Mutating a minibinder against OBP2

The target was OBP2 from Mythimna: MSDFTCIILCALVMSISRVDAGVPLGLGDINAILLDCANKNKVTNDQLRAVVKSQDTTNVNPCFFACLFKKSRFLNGKGDLDVNAGLAYVKQVMPNRPEIAMVENVVKKCESVKNVPVKDGAAGCERAALVVACLVEQKKTLKPK

The starting minibinder was: SEEEEEVRERQRRLMERLLRAIDRRVDAAEANAEDGELAALAQRRASLQFLLFFIPPESFSVEELEAMIRAFEQ

Modelled complex:
Amino acid sequence: MSDFTCIILCALVMSISRVDAGVPLGLGDINAILLDCANKNKVTNDQLRAVVKSQDTTNVNPCFFACLFKKSRFLNGKGDLDVNAGLAYVKQVMPNRPEIAMVENVVKKCESVKNVPVKDGAAGCERAALVVACLVEQKKTLKPK
Amino acid sequence: SEEEEEVRERQRRLMERLLRAIDRRVDAAEANAEDGELAALAQRRASLQFLLFFIPPESFSVEELEAMIRAFEQ
Repeated sequence: MSDFTCIILCALVMSISRVDAGVPLGLGDINAILLDCANKNKVTNDQLRAVVKSQDTTNVNPCFFACLFKKSRFLNGKGDLDVNAGLAYVKQVMPNRPEIAMVENVVKKCESVKNVPVKDGAAGCERAALVVACLVEQKKTLKPK
Repeated sequence: SEEEEEVRERQRRLMERLLRAIDRRVDAAEANAEDGELAALAQRRASLQFLLFFIPPESFSVEELEAMIRAFEQ
């Protein structure tokens, strides 16, 4: 059974069974997704720590970010940015989190990345790099000093 | 409100405690030359710190943060 099919079935089951209970993806679940994408794309711990220290994502394999965005529905199977699909997924699996309004604002400011030409098609790694660069820039302008 | 700010401050403190609990486990694994456990702990620490670059600790409930801390403190 493919990972794509399993993810869709899990999301549907979570929507039906969790709507009344309000049980979202936990910190551990999100961390497991990060680790899976890091392992698949050979991102090292030092590279993850370097992003935090430098606030610069350009030294990390952009396919790592493509993996994350595909799992969160912000990139589709064609490698296209779909902000509305991603926001719908995040609201479904992370309901009742007050920061979602800020996430929505930041992601919509970066939606224009969908119009920037890229060359790697369905892989989506180039698109993902552009999205992440935009998100980091928005985070810097929203972070209080 | 004061109550909401108190909860947010507690969430920040609990996240700091979580990171320190993981760091203590890393130090113990290094001291015991447990390379397999060290690699797994280092990986979880790096990915959690990376996650916090995008998602602030206030996004996770006090109960969720406390449960994570217990998992690392045994």

All structures and changes in binding described here came from computation, not from experiment.

1. The first variant changed the binder's phenylalanine 50 to glutamate and phenylalanine 53 to glutamine, and predicted affinity decreased. Both rings projected from helix 2: Phe50 lay among the target's Leu34, Leu48, Val51, Phe64 and Phe65, and Phe53 against its Val51, Val52, Gln55, Val136 and Lys139. The variant could not be placed reliably, so its new contacts were unknown, but burying a charge among such oily side chains was probably costly. The starting design remained the running best.

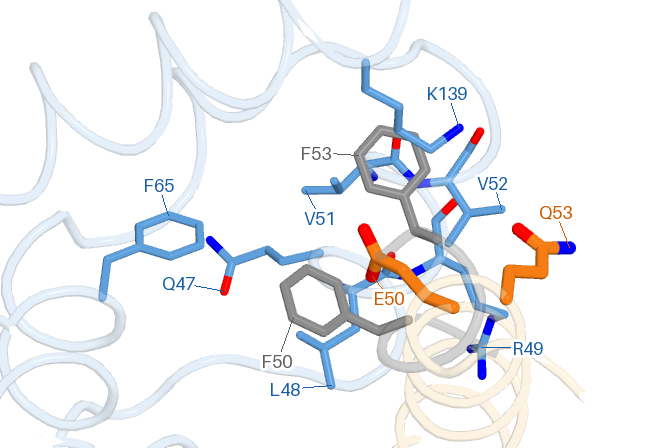
Phenylalanine 50 to glutamate and phenylalanine 53 to glutamine, overlaid on the earlier pose near target Leu48, Val51 and Lys139, with old side chains gray, new ones orange and target residues blue. Only one of the repeated predictions is pictured each time, with dashes for its possible hydrogen bonds; some don't hold up in repeat predictions, and the text doesn't count them.

2. Changing phenylalanine 50 to leucine, serine 59 to alanine and phenylalanine 60 to tyrosine made the modelled interaction weaker. In the binder's loop, Ser59 had hydrogen-bonded to target Glu99 and made a backbone hydrogen bond with Arg97, while Phe60 had rested on target Leu27 and Ile30. No dependable pose emerged. Leucine may have underfilled the Phe50 pocket, though removing one loop hydroxyl and adding another could also have mattered.

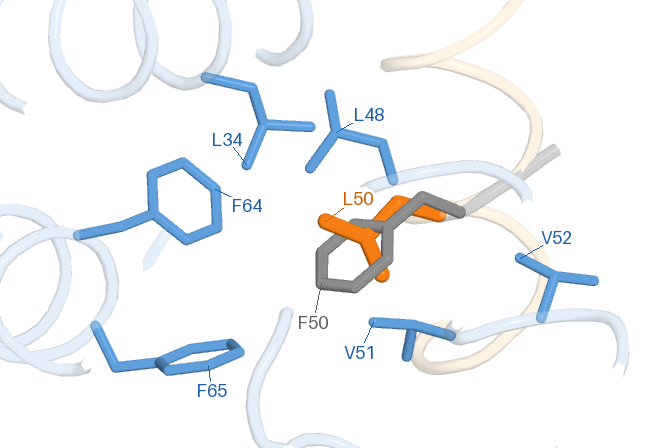
Phenylalanine 50 to leucine, among target Leu34, Leu48, Phe64 and Phe65.

3. With glutamine 43 to asparagine, glutamine 49 to lysine and phenylalanine 50 to leucine, all in helix 2, predicted affinity decreased. Gln43 had touched target Leu35 and Asn45 and hydrogen-bonded to Asn39, and Gln49 had leaned on target Val52. The new arrangement was uncertain. Asparagine, one carbon shorter than glutamine, may have fallen short of Asn39, and the loss of the Phe50 ring was again a suspect.

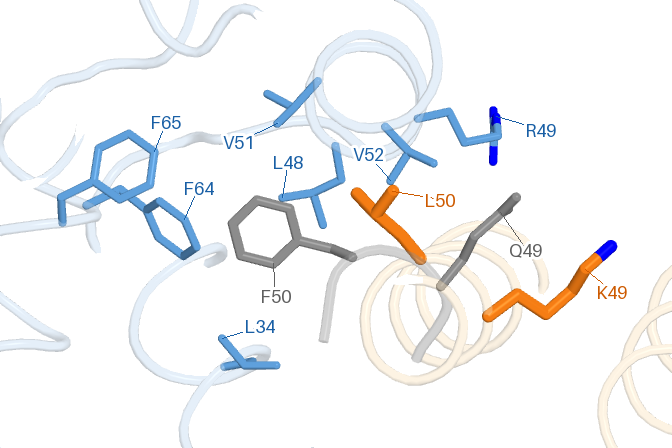
Phenylalanine 50 to leucine and glutamine 49 to lysine, overlaid on the earlier pose near target Leu48, Arg49 and Val52.

4. This variant combined phenylalanine 60 to leucine with glutamate 64 to tryptophan, and the modelled interaction got weaker. From helix 3, Glu64 had contacted target Gly26, hydrogen-bonded to the backbone of Leu27 and formed a salt bridge with Arg97. Tryptophan cannot supply that negative charge, and leucine at 60 offered less surface to target Leu27 and Ile30. Without a trustworthy pose, both explanations remained inferences.

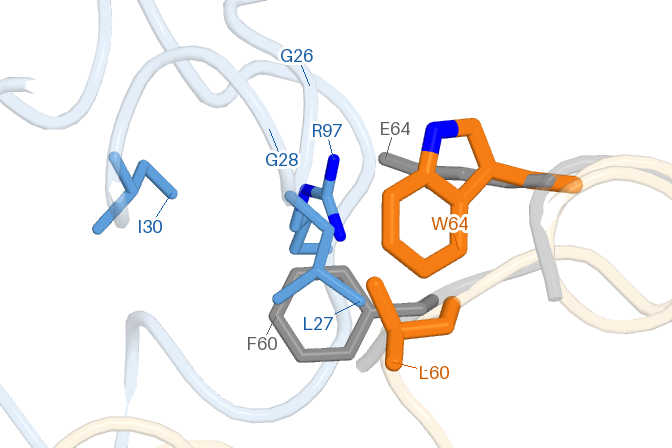
Glutamate 64 to tryptophan and phenylalanine 60 to leucine, overlaid on the earlier pose near target Leu27, Ile30 and Arg97.

5. Mutating glutamine 43 to tyrosine, alanine 46 to glycine and phenylalanine 60 to glutamate decreased predicted affinity. The binder's position was left unresolved, and each mutation had a plausible cost. Tyrosine could have disrupted the hydrogen bond to target Asn39. Glycine, which tends to loosen helices, removed the methyl group that had met target Asn45 and Leu48. Glutamate put a charge where a ring had covered target Leu27 and Ile30.

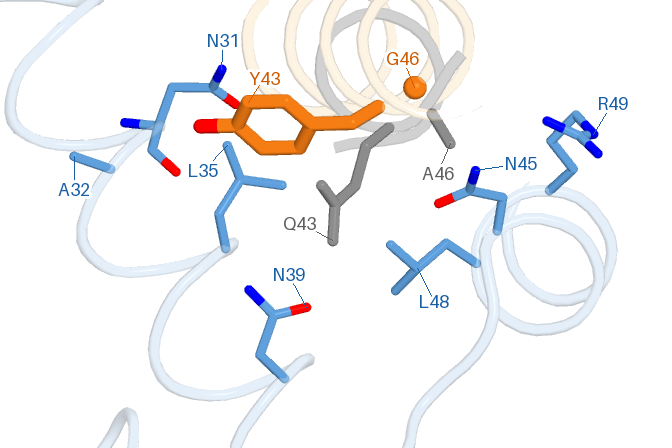
Glutamine 43 to tyrosine and alanine 46 to glycine, overlaid on the earlier pose near target Leu35, Asn39 and Asn45.

6. Next came leucine 51 to aspartate, phenylalanine 60 to tyrosine and glutamate 64 to lysine. The modelled interaction got weaker, and no convincing placement was found. Leu51 had nestled against target Ile30 and Leu34, nonpolar neighbours unlikely to compensate aspartate for losing its water. Lysine at 64 also reversed the charge facing target Arg97, possibly turning attraction into repulsion.

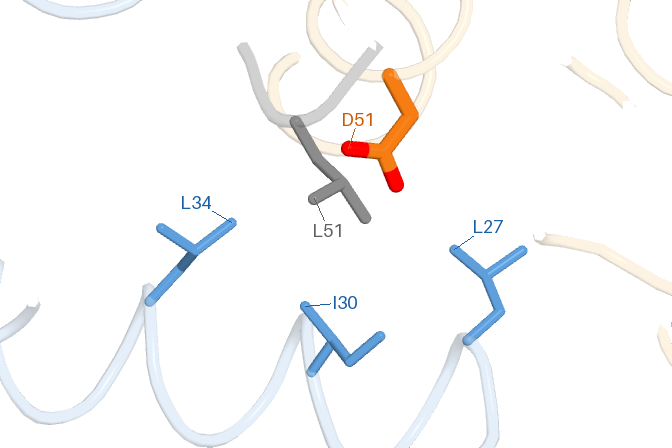
Leucine 51 to aspartate, overlaid on the earlier pose near target Leu27, Ile30 and Leu34.

7. When phenylalanine 50 to leucine was paired with leucine 51 to lysine, predicted affinity decreased. These adjacent binder residues had both covered the hydrophobic surface around target Leu34. Their replacements could not be located with confidence, but shrinking one and charging the other probably spoiled that fit. Leucine at 50 had always arrived with other mutations, so its own cost was unknown.

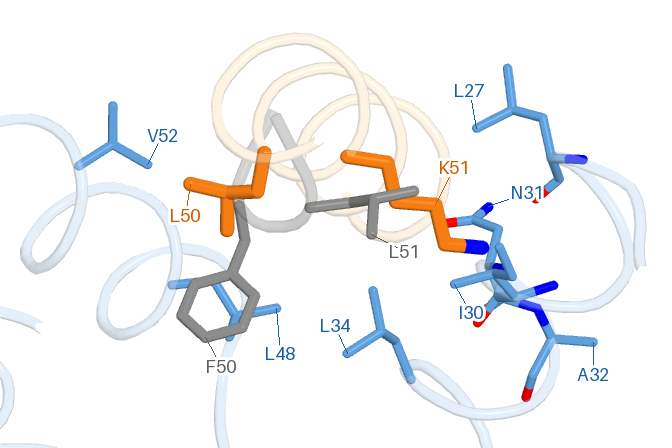
Phenylalanine 50 to leucine and leucine 51 to lysine, overlaid on the earlier pose near target Ile30, Leu34 and Leu48.

8. Alanine 46 to glutamine, together with glutamine 49 to valine, gave a weaker modelled interaction and no settled pose. Glutamine may have been too large for the space beside target Asn45 and Leu48. Valine could in principle suit target Val52, but it branches close to the backbone, which helices tolerate less well. The starting design was still the running best.

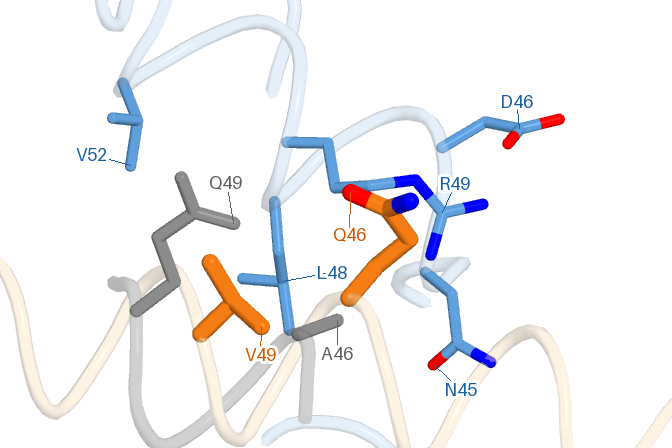
Alanine 46 to glutamine and glutamine 49 to valine, overlaid on the earlier pose near target Asn45, Leu48 and Val52.

9. This variant combined glutamate 9 to arginine with phenylalanine 53 to serine, and predicted affinity increased. Ser53 gave up most of the ring's contacts, but still touched target Val52 and gained a backbone hydrogen bond with Lys139. Position 9, in helix 1, had no lasting target contact before or after. The binder shifted, losing some packing on target Gly26, Leu27 and Asn45, while helix 1 engaged target Arg49 through salt bridges from Asp23 and Asp27 and packing from Val26. Removing the bulky ring may have allowed this movement, although neither mutation was tested alone. Both entered the running best.

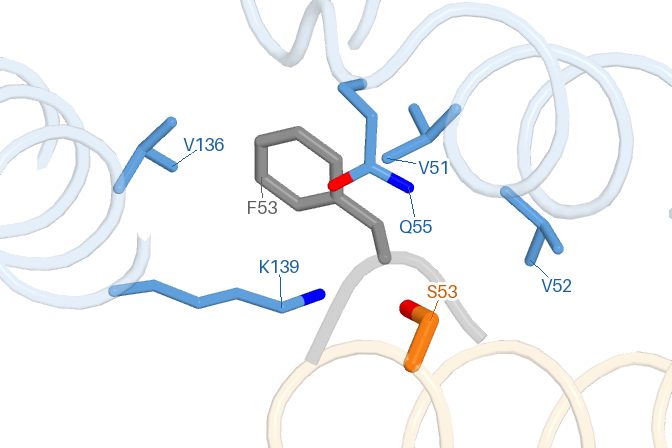
Phenylalanine 53 to serine, beside target Val51, Val52, Val136 and Lys139.

10. Changing aspartate 27 to serine, arginine 44 to serine and glutamate 58 to glutamine made the modelled interaction much weaker than that of the new running best. Asp27 had paired with target Arg49, Arg44 had lain against target Leu35 with a backbone hydrogen bond to Asn31, and Glu58 had lacked a steady partner. Losing arginine's long side chain may have uncovered Leu35, but the pose was too uncertain to tell.

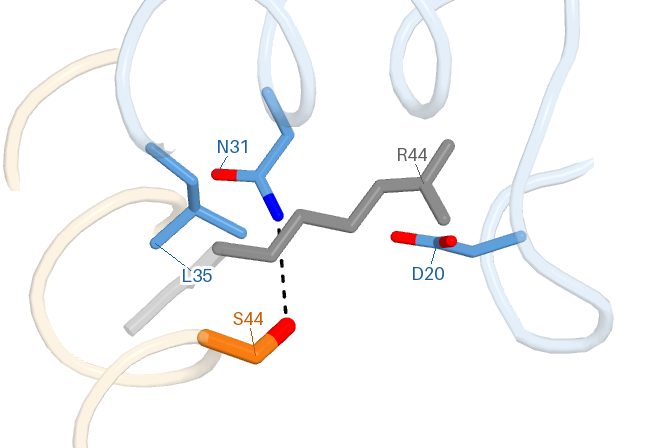
Arginine 44 to serine, beside target Asp20, Asn31 and Leu35.

11. With phenylalanine 54 to methionine and serine 59 to leucine, predicted affinity decreased sharply. Phe54, in helix 2, had only grazed target Val51, Thr57 and Lys139, and Ser59 had rested against target Glu99. The variant had no reliable placement, and those modest former contacts did not explain so large a loss.

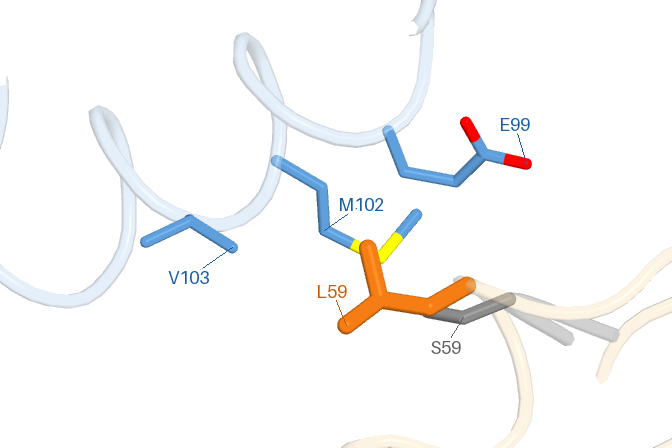
Serine 59 to leucine, beside target Glu99, Met102 and Val103.

12. Glutamate 58 to glutamine was then paired with serine 59 to leucine, and the modelled interaction got much weaker. Of these loop residues, only Ser59 had consistently touched the target, at Glu99, and no new contacts could be assigned. The loop's charge or preferred shape may have mattered, but the cause stayed unclear.

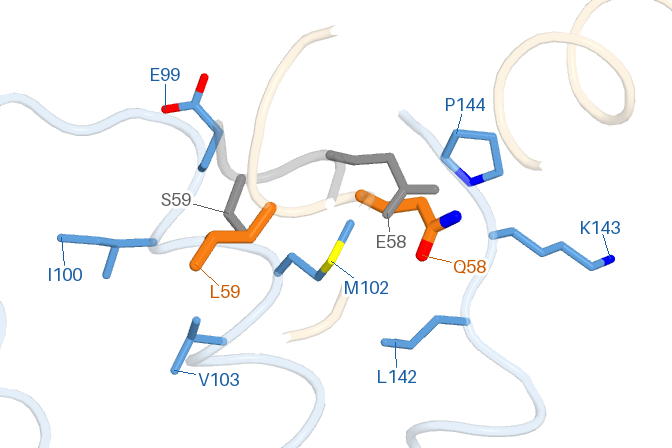
Serine 59 to leucine and glutamate 58 to glutamine, near target Glu99, Met102 and Lys143.

13. Mutating leucine 48 to alanine and phenylalanine 50 to serine greatly decreased predicted affinity and left the pose undetermined. The binder's Leu48 had made a backbone hydrogen bond with target Asn31, which alanine could in principle keep. Suspicion therefore fell more on Ser50, whose small polar side chain seemed a poor filling for the pocket lined by target Leu34, Leu48, Val51, Phe64 and Phe65.

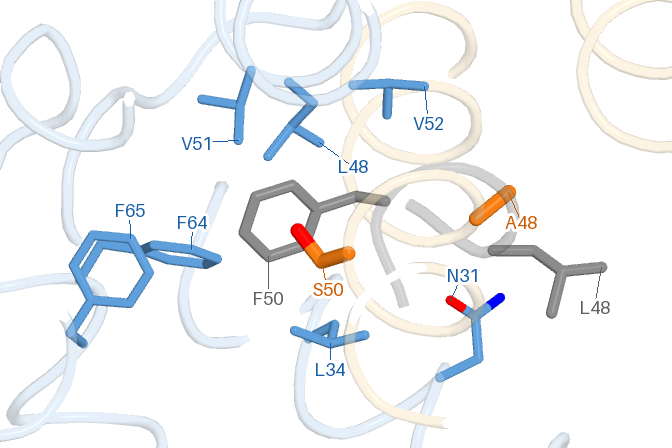
Phenylalanine 50 to serine and leucine 48 to alanine, overlaid on the earlier pose near target Asn31, Leu34, Phe64 and Phe65.

14. Next came arginine 44 to serine, phenylalanine 54 to methionine and serine 59 to leucine. The modelled interaction became far weaker, with no credible pose. Packing against target Leu35 and Glu99 may have been disturbed, but regrouping mutations from variants 10 and 11 did not separate their effects. Variant 9 remained the running best.

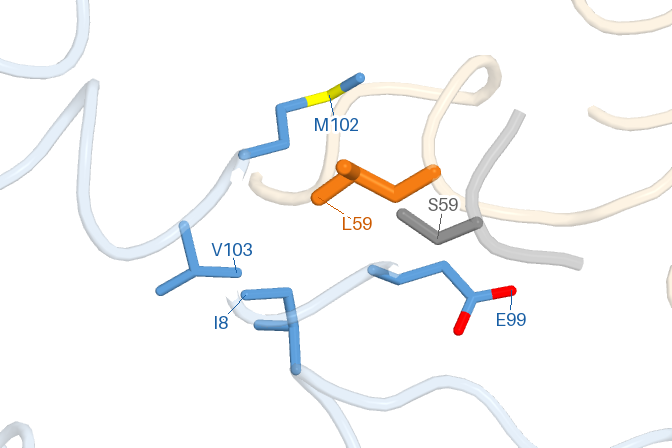
Serine 59 to leucine, near target Ile8, Glu99, Met102 and Val103.

15. With arginine 8 to valine, arginine 12 to tryptophan and aspartate 27 to serine, all in helix 1, predicted affinity increased greatly. Neither arginine had held a steady contact. Now Val8 met target Pro144, and Trp12 spread across target Lys139, Leu142, Lys143 and Pro144. A broad ring suits proline, leucine and the hydrocarbon stems of lysines, and removing positive charges near those lysines may also have helped. Ser27 held target Arg49 by a hydrogen bond in place of the salt bridge. Elsewhere, the binder's Arg9 reached target Pro144, Glu16 formed a salt bridge with target Lys143, and Phe54 met target Val132, while Ala46 lost touch with target Arg49. The new patch was the likeliest source of the gain, and all three mutations were carried forward.

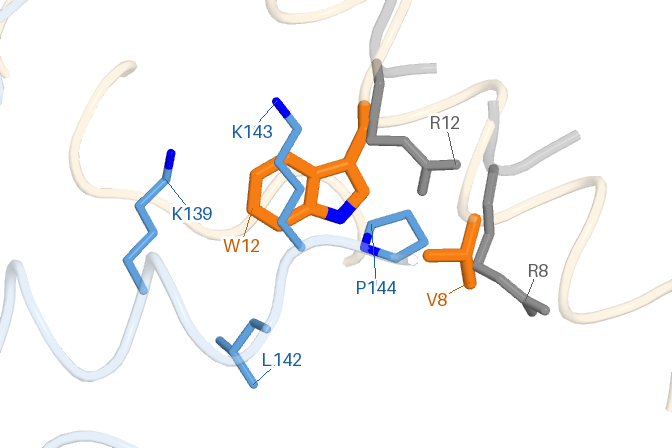
Arginine 12 to tryptophan and arginine 8 to valine, beside target Lys139, Leu142, Lys143 and Pro144.

16. Changing glutamine 49 to alanine, phenylalanine 54 to methionine and serine 59 to leucine made the modelled interaction stronger. Where serine had touched only target Glu99, Leu59 lay against Met94, Arg97, Glu99 and Ile100, with a backbone hydrogen bond to Arg97. Ala49 merely brushed target Val52, and Met54 kept target Val136 but lost Val132. The binder's Leu19 now met target Val52 and Glu64 regained its salt bridge with target Arg97, while Asp23 lost one with target Lys53. The same mutations at 54 and 59 had fared badly in variant 11, so their value apparently depended on context, perhaps the remodelled helix 1 or the smaller residue at 49. This variant became the running best.

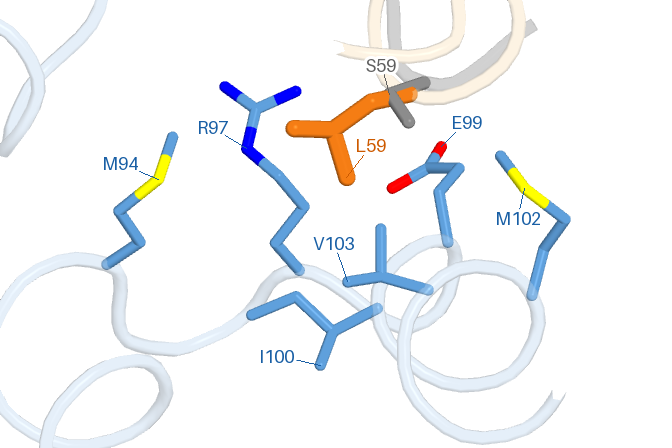
Serine 59 to leucine, among target Met94, Arg97, Glu99 and Ile100.

17. This variant combined arginine 44 to lysine, leucine 52 to phenylalanine and leucine 59 to tryptophan, and predicted affinity decreased steeply. Lys44 hardly reached target Asn31 and Leu35 and lacked arginine's salt bridge with target Asp20. Phe52 pressed on target Leu27, which leucine had only skimmed, and Trp59 added target Leu9 but lost Ile100 and the hydrogen bond with Arg97. The binder shifted, gaining packing around target Leu27 and Ile30, while its Val8 and Arg9 left target Pro144 and Trp12 left target Lys139. The larger rings may have levered helix 1 away from its patch. These mutations were not kept.

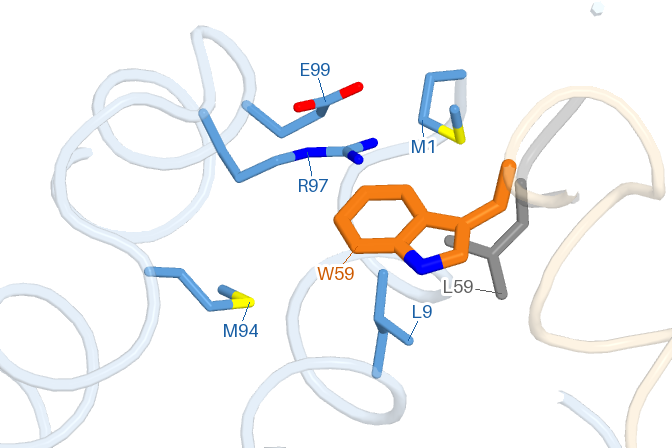
Leucine 59 to tryptophan, with the old binder overlaid on the new pose near target Leu9, Met94, Arg97 and Glu99.

The overall best was variant 16, which also carried the mutations of variants 9 and 15. Its interface was modelled with confidence, and its predicted affinity was far above that of the starting design.

Its sequence was: SEEEEEVVRRQWRLMERLLRAIDRRVSAAEANAEDGELAALAQRRASLAFLLSMIPPELFSVEELEAMIRAFEQ

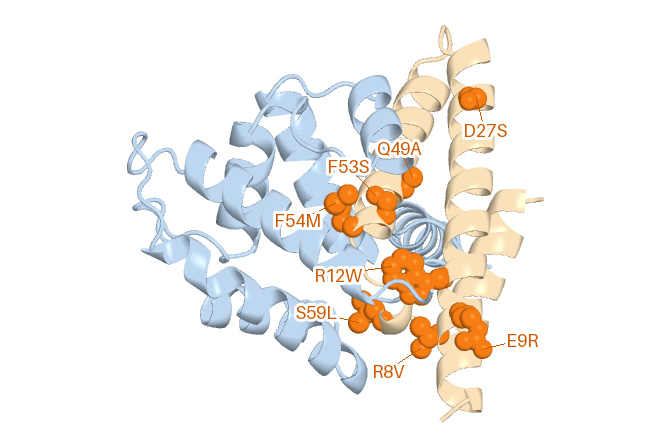
The whole final complex, with the target pale blue, the binder pale orange and side chains that differ from the start as orange spheres.

For this target, the predictions favored a hydrophobic centre on the binder's helix 2: phenylalanine at 50 for the pocket containing target Phe64 and Phe65, and leucine at 51 against target Ile30 and Leu34. Small residues at 46, 49 and 53 accompanied it. Around that centre, the favored design offered polar partners, with Gln43 for target Asn39, Ser47 for Asn31, Arg44 for Asp20 and Glu64 for Arg97, while the binder's Asp23, Ser27 and Glu30 surrounded target Arg49.

The predictions also favored extending the nonpolar surface, with valine at 8 and tryptophan at 12 against the target's C-terminal end, and keeping Phe60 beside target Leu27. Leucine at 59, facing target Met94 and Ile100, was favored only in the design that also had the remodelled helix 1 and Ala49. They disfavored variants that put charge at 50, 51 or 60, shrank Phe50, replaced Arg44 or Glu64, or added large rings at 52 and 59. Because every variant carried several mutations, these preferences were better supported as combinations than as rules for single positions.